The target is the mono-oxygenase ydhR from Actinomycetes.

Target sequence: MYLQFVLWDLSKSDVSVEDLRGYLRDYAVEAYSRLPGMRLKMWFANPERQVWGAVYLWDGAEYMDGPARVSRAVRLIGYPPTSVSVFEVEAVAEGDSAYENLTALGRAFT

Starting nanobody, numbered sequentially along the chain: QVQLQESGGGLVQAGGSLRLSCAASGSLISLYSMGWYRQAPGKQRELVAHSYYGVVTKYADSVKGRFTISRDNAKNTVYLQMNSLKPEDTAVYYCNARAGPFSDEPEDYWGQGTQVTVSS

In silico complex, binder last:
């Protein structure tokens, strides 16, 4: 399994974190739910630091450049990510969370 | 959009070495998974080496131990070091870049290729 981190510095974009929350609600969460070999994707942000990003958990390396093209993020932000970083997963622990599932969570849905 | 330009091909005797270069422009290679593929006359294009962000590298069985893919992010360039060359390695070698699911760019980008000819 592999973690892939994708980060944008939004400081040169006309798009805000709030605009990107709209993108998550209206399109991206649904679109990404159909990617083969993606166990989980979480988007994250720091509006004060103008950081937008996501982490993917992939079943295998072959899925990280798969055929499905669902992202609108480059077009919306106006430029490619600041960085892409990939790590092999060394271990996983699934804790006893108060949340039964993750699909309704996140700041974009409050 | 990334644009890819291969160089370093040529004629070499069996047992020799070559280093291919793939210079990228229009985007950073650090944002792509990068690879080398080859096509001999009358054959389909085949994998030689593919690097998934430097974490996992896949080689064709026929080149393992002889060929090494590497990248220099500062020069925005990918390399293929080819050692112990055999006549069977004769082909056009193509550089490949694949954007991940974070992008709406075309799945694959290809260079125009560079000819490698290995004489016996």
């Amino acid at each position: 399994m592999y973690l892939q981190f994708v980060l944008w510095d939004l400081s040169k974009s006309d798009v805000s974190v709030e605009d990107l929350r709209g993108y998550l609600r209206d399109y991206a969460v649904e679109a990404y739910s159909r990617l083969p070999g993606m166990r989980l994707k979480m988007w994250f942000a720091n509006p004060e630091r103008q950081v937008w990003g996501a982490v993917y958990l992939w079943d295998g390396a072959e899925y990280m450049d798969g055929p499905a093209r669902v992202s609108r993020a480059v077009r919306l932000i106006g430029y490619p990510p600041t960085s892409v970083s990939v790590f092999e997963v060394e271990a996983v622990a699934e804790g006893d969370s108060a949340y039964e599932n993750l699909t309704a969570l996140g700041r974009a849905f409050t | 959009q990334v644009q890819l330009q291969e160089s370093g091909g040529g004629l070499v005797q069996a047992g020799g070495s070559l280093r291919l270069s793939c210079a990228a422009s229009g985007s950073l290679i650090s944002l792509y998974s990068m690879g080398w593929y080859r096509q001999a006359p009358g054959k389909q294009r085949e994998l030689v080496a593919h690097s998934y962000y430097g974490v996992v590298t896949k080689y064709a069985d026929s080149v393992k131990g002889r060929f090494t893919i590497s990248r220099d992010n500062a020069k925005n360039t990918v390399y293929l070091q080819m050692n112990s060359l055999k006549p069977e390695d004769t082909a056009v070698y193509y550089c490949n870049a694949r954007a991940g699911p974070f992008s709406d760019e075309p799945e694959d980008y290809w260079g125009q290729g560079t000819q490698v000819t290995v004489s016996s």

All structures and changes in binding described here come from computation, not experiment.

Q: In the nanobody's CDR3, G100 grazes target M64, D65 and R69, while F102 packs against target V6, P81 and V84. What do G100P and F102Y do together?

A: Predicted affinity falls. Y102 keeps the phenylalanine's contacts, but neighbouring P101 trades target Y32 and Y56 for M64. Proline may constrain the loop, or the added hydroxyl may suit nonpolar surroundings poorly.

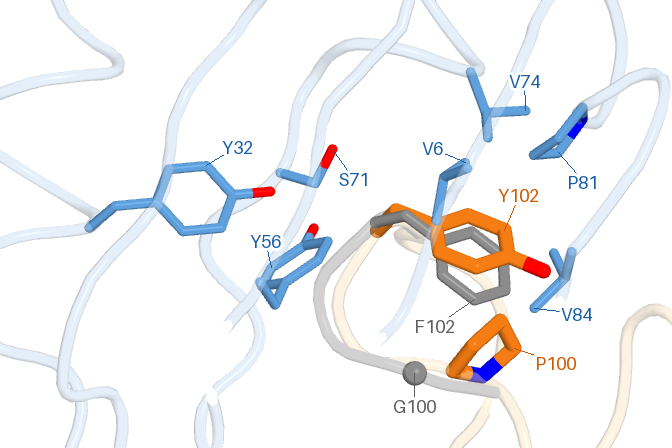
G100P and F102Y near target V6, P81 and V84, with old side chains gray, new ones orange and target residues blue. Each close-up shows one of several predicted models, with close polar atoms joined by dashes; the text counts only contacts that most of the models share.

Q: Beside F102, S103 only brushes target R69, S71 and V74. How does F102V with S103Q fare?

A: Predicted affinity holds about level. V102 touches target V6 and Y56, and Q103 reaches V74 and P81. The longer glutamine may make up for packing lost with the ring.

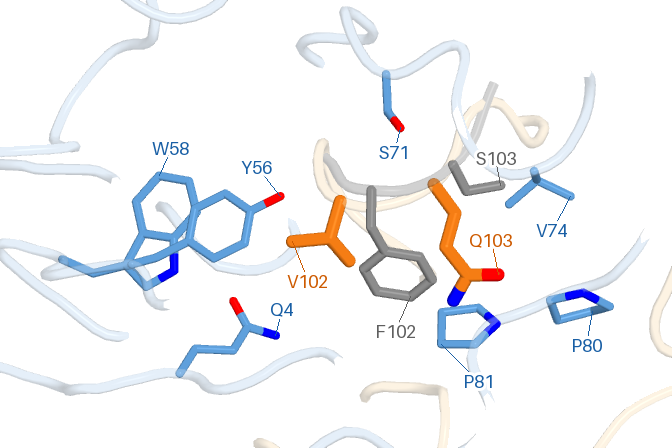
F102V and S103Q near target Y56, V74 and P81.

Q: In CDR2, Y53 lies against V84 and V86 on a target strand. What happens with Y53V?

A: The variant is predicted to bind far worse. No reliable pose emerges, so the contacts cannot say why.

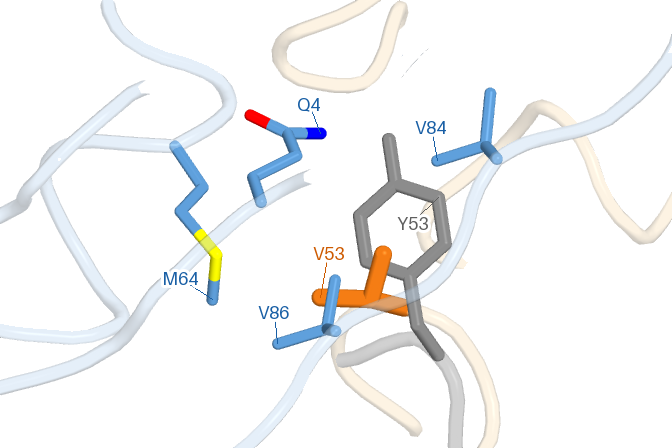
Y53V laid onto the earlier pose, near target V84 and V86.

Q: The nanobody's V56, also in CDR2, rests on target Y2 and A61. What about V56L?

A: Predicted binding is essentially unchanged. Leucine meets the same partners, suggesting that either aliphatic side chain serves here.

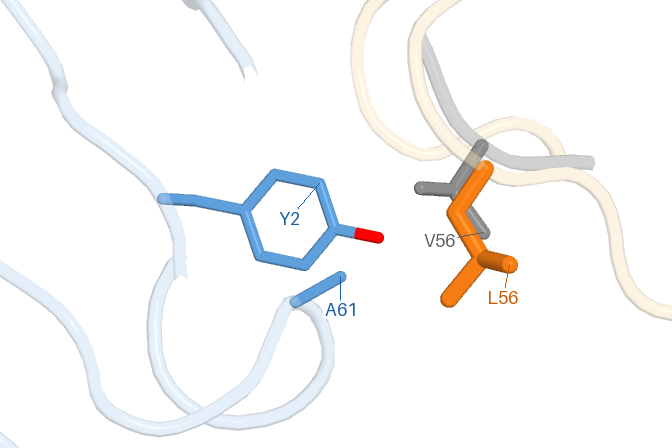
V56L beside target Y2 and A61.

Q: S33 in CDR1 hydrogen-bonds to target D65, and E105 in CDR3 has a backbone hydrogen bond with target R69. What follows from S33R and E105D?

A: Predicted affinity falls. R33 forms a salt bridge with D65, but D105 loses R69, and nanobody A99 and P101 also lose hydrogen bonds. The rearranged CDR3 may cost more than the charge pair returns.

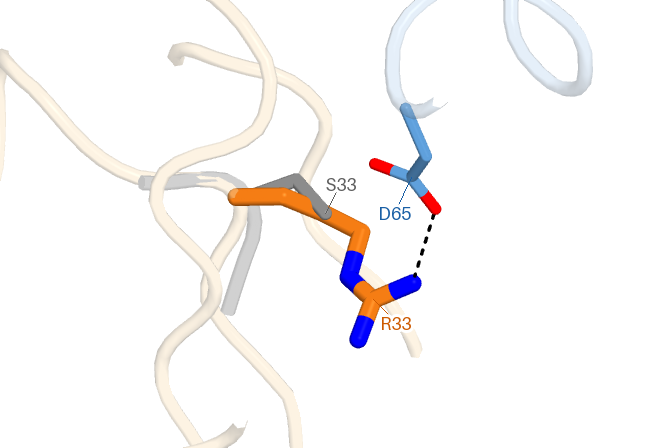
S33R beside target D65.

Q: F102 sits among target V6, P81 and V84, with a backbone hydrogen bond to S71. What does F102W do alone?

A: Predicted affinity rises sharply, and this variant becomes the current lead. W102 keeps V6, P81 and the S71 bond, exchanging V84 for V74 and P80. The larger indole probably fills this hydrophobic pocket more completely.

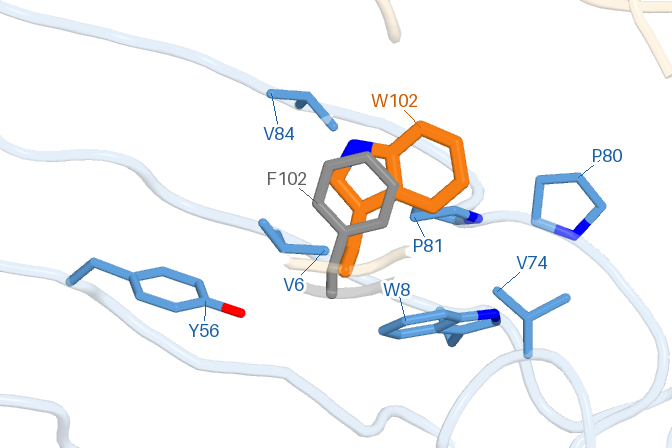
F102W among target V6, V74, P80 and P81.

Q: In the current lead, Y53 covers target V84 and V86, and E105 bonds with target R69. How do Y53S and E105Y compare?

A: There is little predicted difference, so neither is kept. S53 retains V86, Y105 hydrogen-bonds to target R75, and nanobody D104 gains bonds to the backbone of target A73 and V74. These gains may offset the lost ring, or serine may simply be tolerated where valine was not.

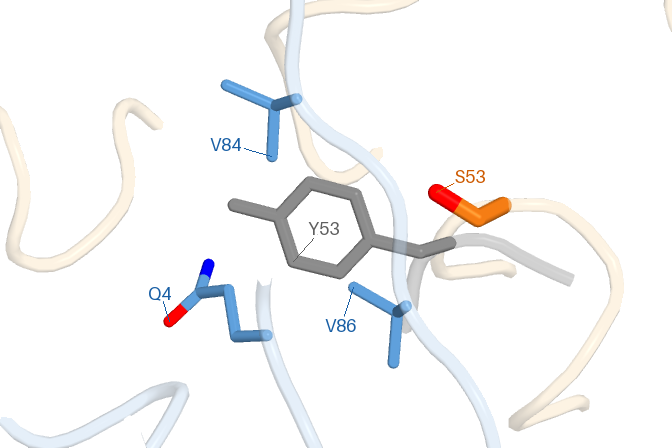
Y53S near target V84 and V86.

Q: P101 packs against target Q4, Y56 and W58. What if P101A accompanies E105Y, at the position that bonds with target R69?

A: This variant is predicted to bind better, and both mutations enter the current lead. A101 keeps W58 and forms a backbone-to-backbone hydrogen bond with target M64. Y105 preserves the R69 bond, and D104 engages target S71. Replacing proline frees a backbone NH, which could help, though neither mutation is tested alone.

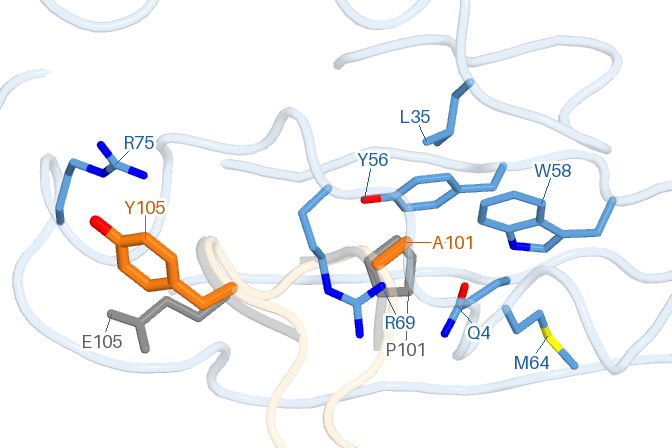
P101A and E105Y with target W58, M64 and R69.

Q: Target D65 has a hydrogen bond with the nanobody's S33 and a salt bridge with R98 in CDR3. What comes of S33Y and R98G?

A: Predicted affinity falls steeply, and the complex cannot be modelled with confidence. Removing the charge pair or crowding the site with tyrosine could each be responsible.

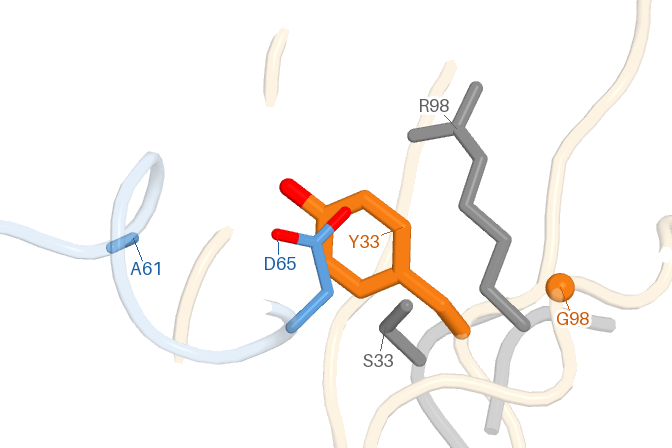
S33Y and R98G near target A61 and D65.

Q: L31 in CDR1 touches target S83 and V84, while W102 contacts target V6, V74, P80 and P81. What do L31F and W102F bring?

A: The pair is predicted to bind worse. F31 adds target T82, but F102 gives up V74 and P80 and returns to V84. Since tryptophan helped on its own, its removal is the likelier cause.

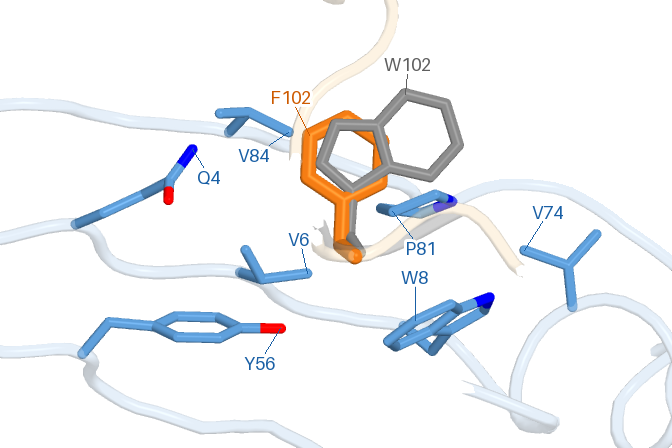
W102F among target V6, V74, P81 and V84.

Q: P106 in CDR3 leans on target P67 and R69. How does P106V fare?

A: Predicted affinity stays about the same, and the current lead stands. Valine keeps both contacts, so the proline ring seems dispensable here.

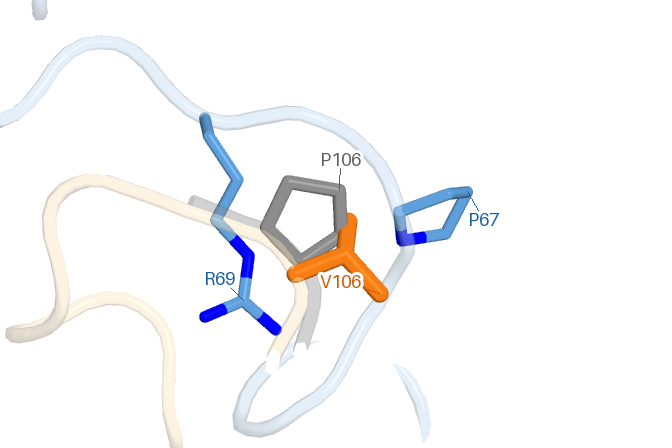
P106V beside target P67 and R69.

Q: G100 lightly touches target M64, D65 and R69, while A101 packs on target W58 and bonds with the M64 backbone. What happens with G100D and A101G?

A: Predicted affinity rises, and both mutations join the current lead. D100 packs against M64 and D65 and makes a backbone hydrogen bond with target Q4. G101 keeps the M64 bond and adds one with target Y56, although nanobody S33 loses its bond to D65. Glycine's flexibility may let the backbone settle closer, but the credit belongs to the pair.

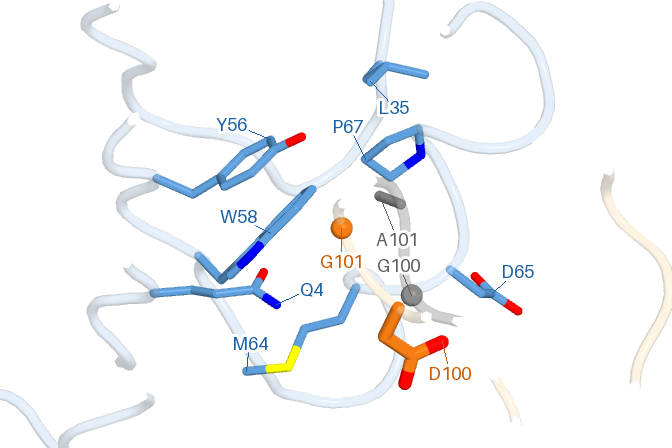
G100D and A101G near target Q4, Y56, M64 and D65.

Q: In CDR2, Y53 still spans target V84 and V86, and V56 touches target Y2. What about Y53I with V56N?

A: The variant is predicted to bind much worse. I53 holds only V84, while N56 leaves Y2 and merely skims target E88. Isoleucine, like valine, branches next to the backbone, which may suit position 53 poorly. Polar asparagine may also sacrifice useful nonpolar packing.

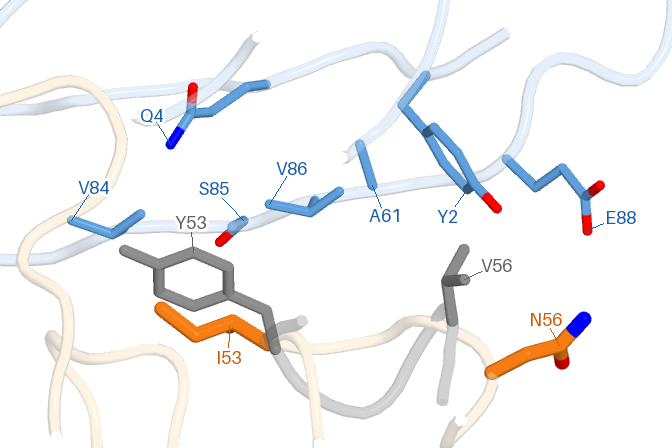
Y53I and V56N near target Y2, V84, V86 and E88.

Q: W102 now packs against target V74, P80 and P81. What does W102Y do?

A: Predicted affinity falls. Y102 keeps P81, reaches target W8 and V84, and makes a backbone hydrogen bond with S71, but loses V74 and P80. As with phenylalanine, a single ring apparently covers the pocket less well than the indole.

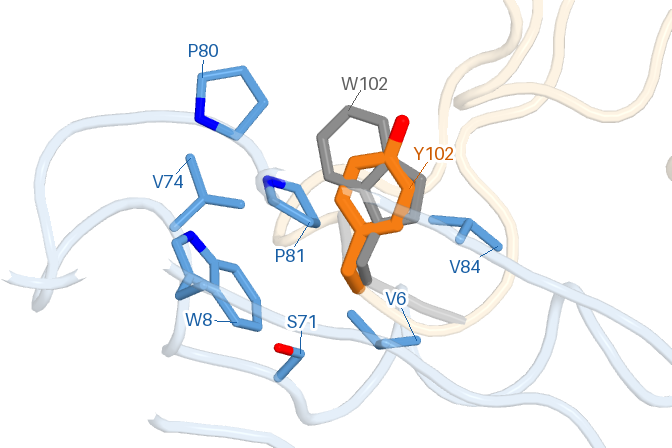
W102Y among target W8, V74, P80, P81 and V84.

Q: Y52 in CDR2 rests on target A61, and Y105 now just grazes target A68. How do Y52E and Y105W fare?

A: Predicted binding is far worse, with no dependable pose. Glutamate would replace an aromatic ring with a negative charge near target E62, a plausible penalty, although the tryptophan may contribute too.

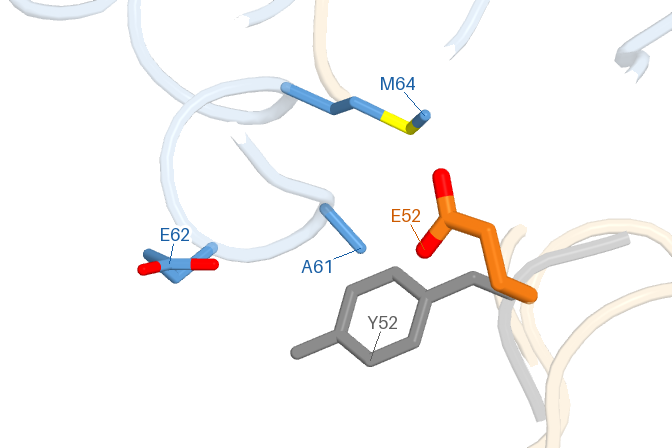
Y52E laid onto the earlier pose, near target A61, E62 and M64.

Q: With Y52 on target A61 and the nanobody's V56 on target Y2, what do Y52V and V56L do?

A: Predicted affinity falls a long way. V52 touches target A61 and M64, while L56 makes only glancing contact with Y2 and A61. V56L alone was neutral in the starting design, so suspicion rests on the loss of Y52, whose ring may support the packing of CDR2.

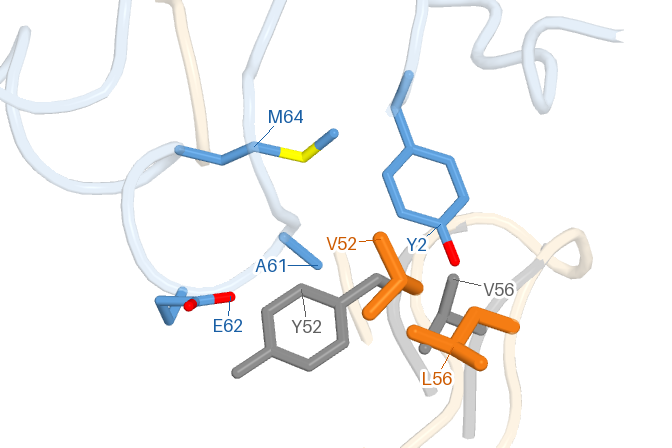
Y52V and V56L near target Y2, A61 and M64.

The best design overall carries G100D, P101G (by way of alanine), F102W and E105Y. Its interface is modelled with confidence, and it is predicted to bind far better than the start.

Final sequence: QVQLQESGGGLVQAGGSLRLSCAASGSLISLYSMGWYRQAPGKQRELVAHSYYGVVTKYADSVKGRFTISRDNAKNTVYLQMNSLKPEDTAVYYCNARADGWSDYPEDYWGQGTQVTVSS

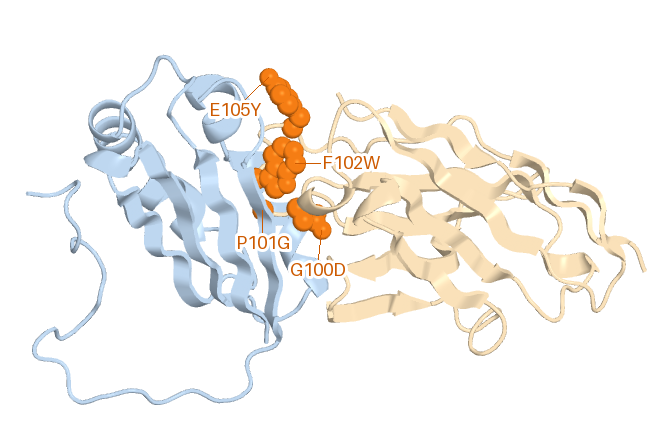
The final complex, with the target pale blue, the nanobody pale orange and side chains that differ from the start as orange spheres.

For this target, the predictions favor a CDR3 that combines hydrophobic bulk with close backbone contact. The clearest preference is tryptophan at 102, against target V74, P80 and P81. Before it, D100 and G101 together make backbone hydrogen bonds with target Q4, Y56 and M64. After it, D104 bonds with target S71 and the backbone of A73 to R75, and forms a salt bridge with R75. Position 106 accepts proline or valine, and the separate value of Y105 is unresolved.

In CDR2, the predictions favor keeping Y52 on target A61, Y53 on target V84 and V86, and nonpolar side chains at 55 and 56 against target Y2. Nearby, nanobody K58 pairs with target E62. They argue against valine or isoleucine at 53 and a smaller aromatic ring at 102. Replacing Y52, S33 or R98, or placing proline at 100 or asparagine at 56, also looks unfavorable, although those mutations were only modelled in pairs.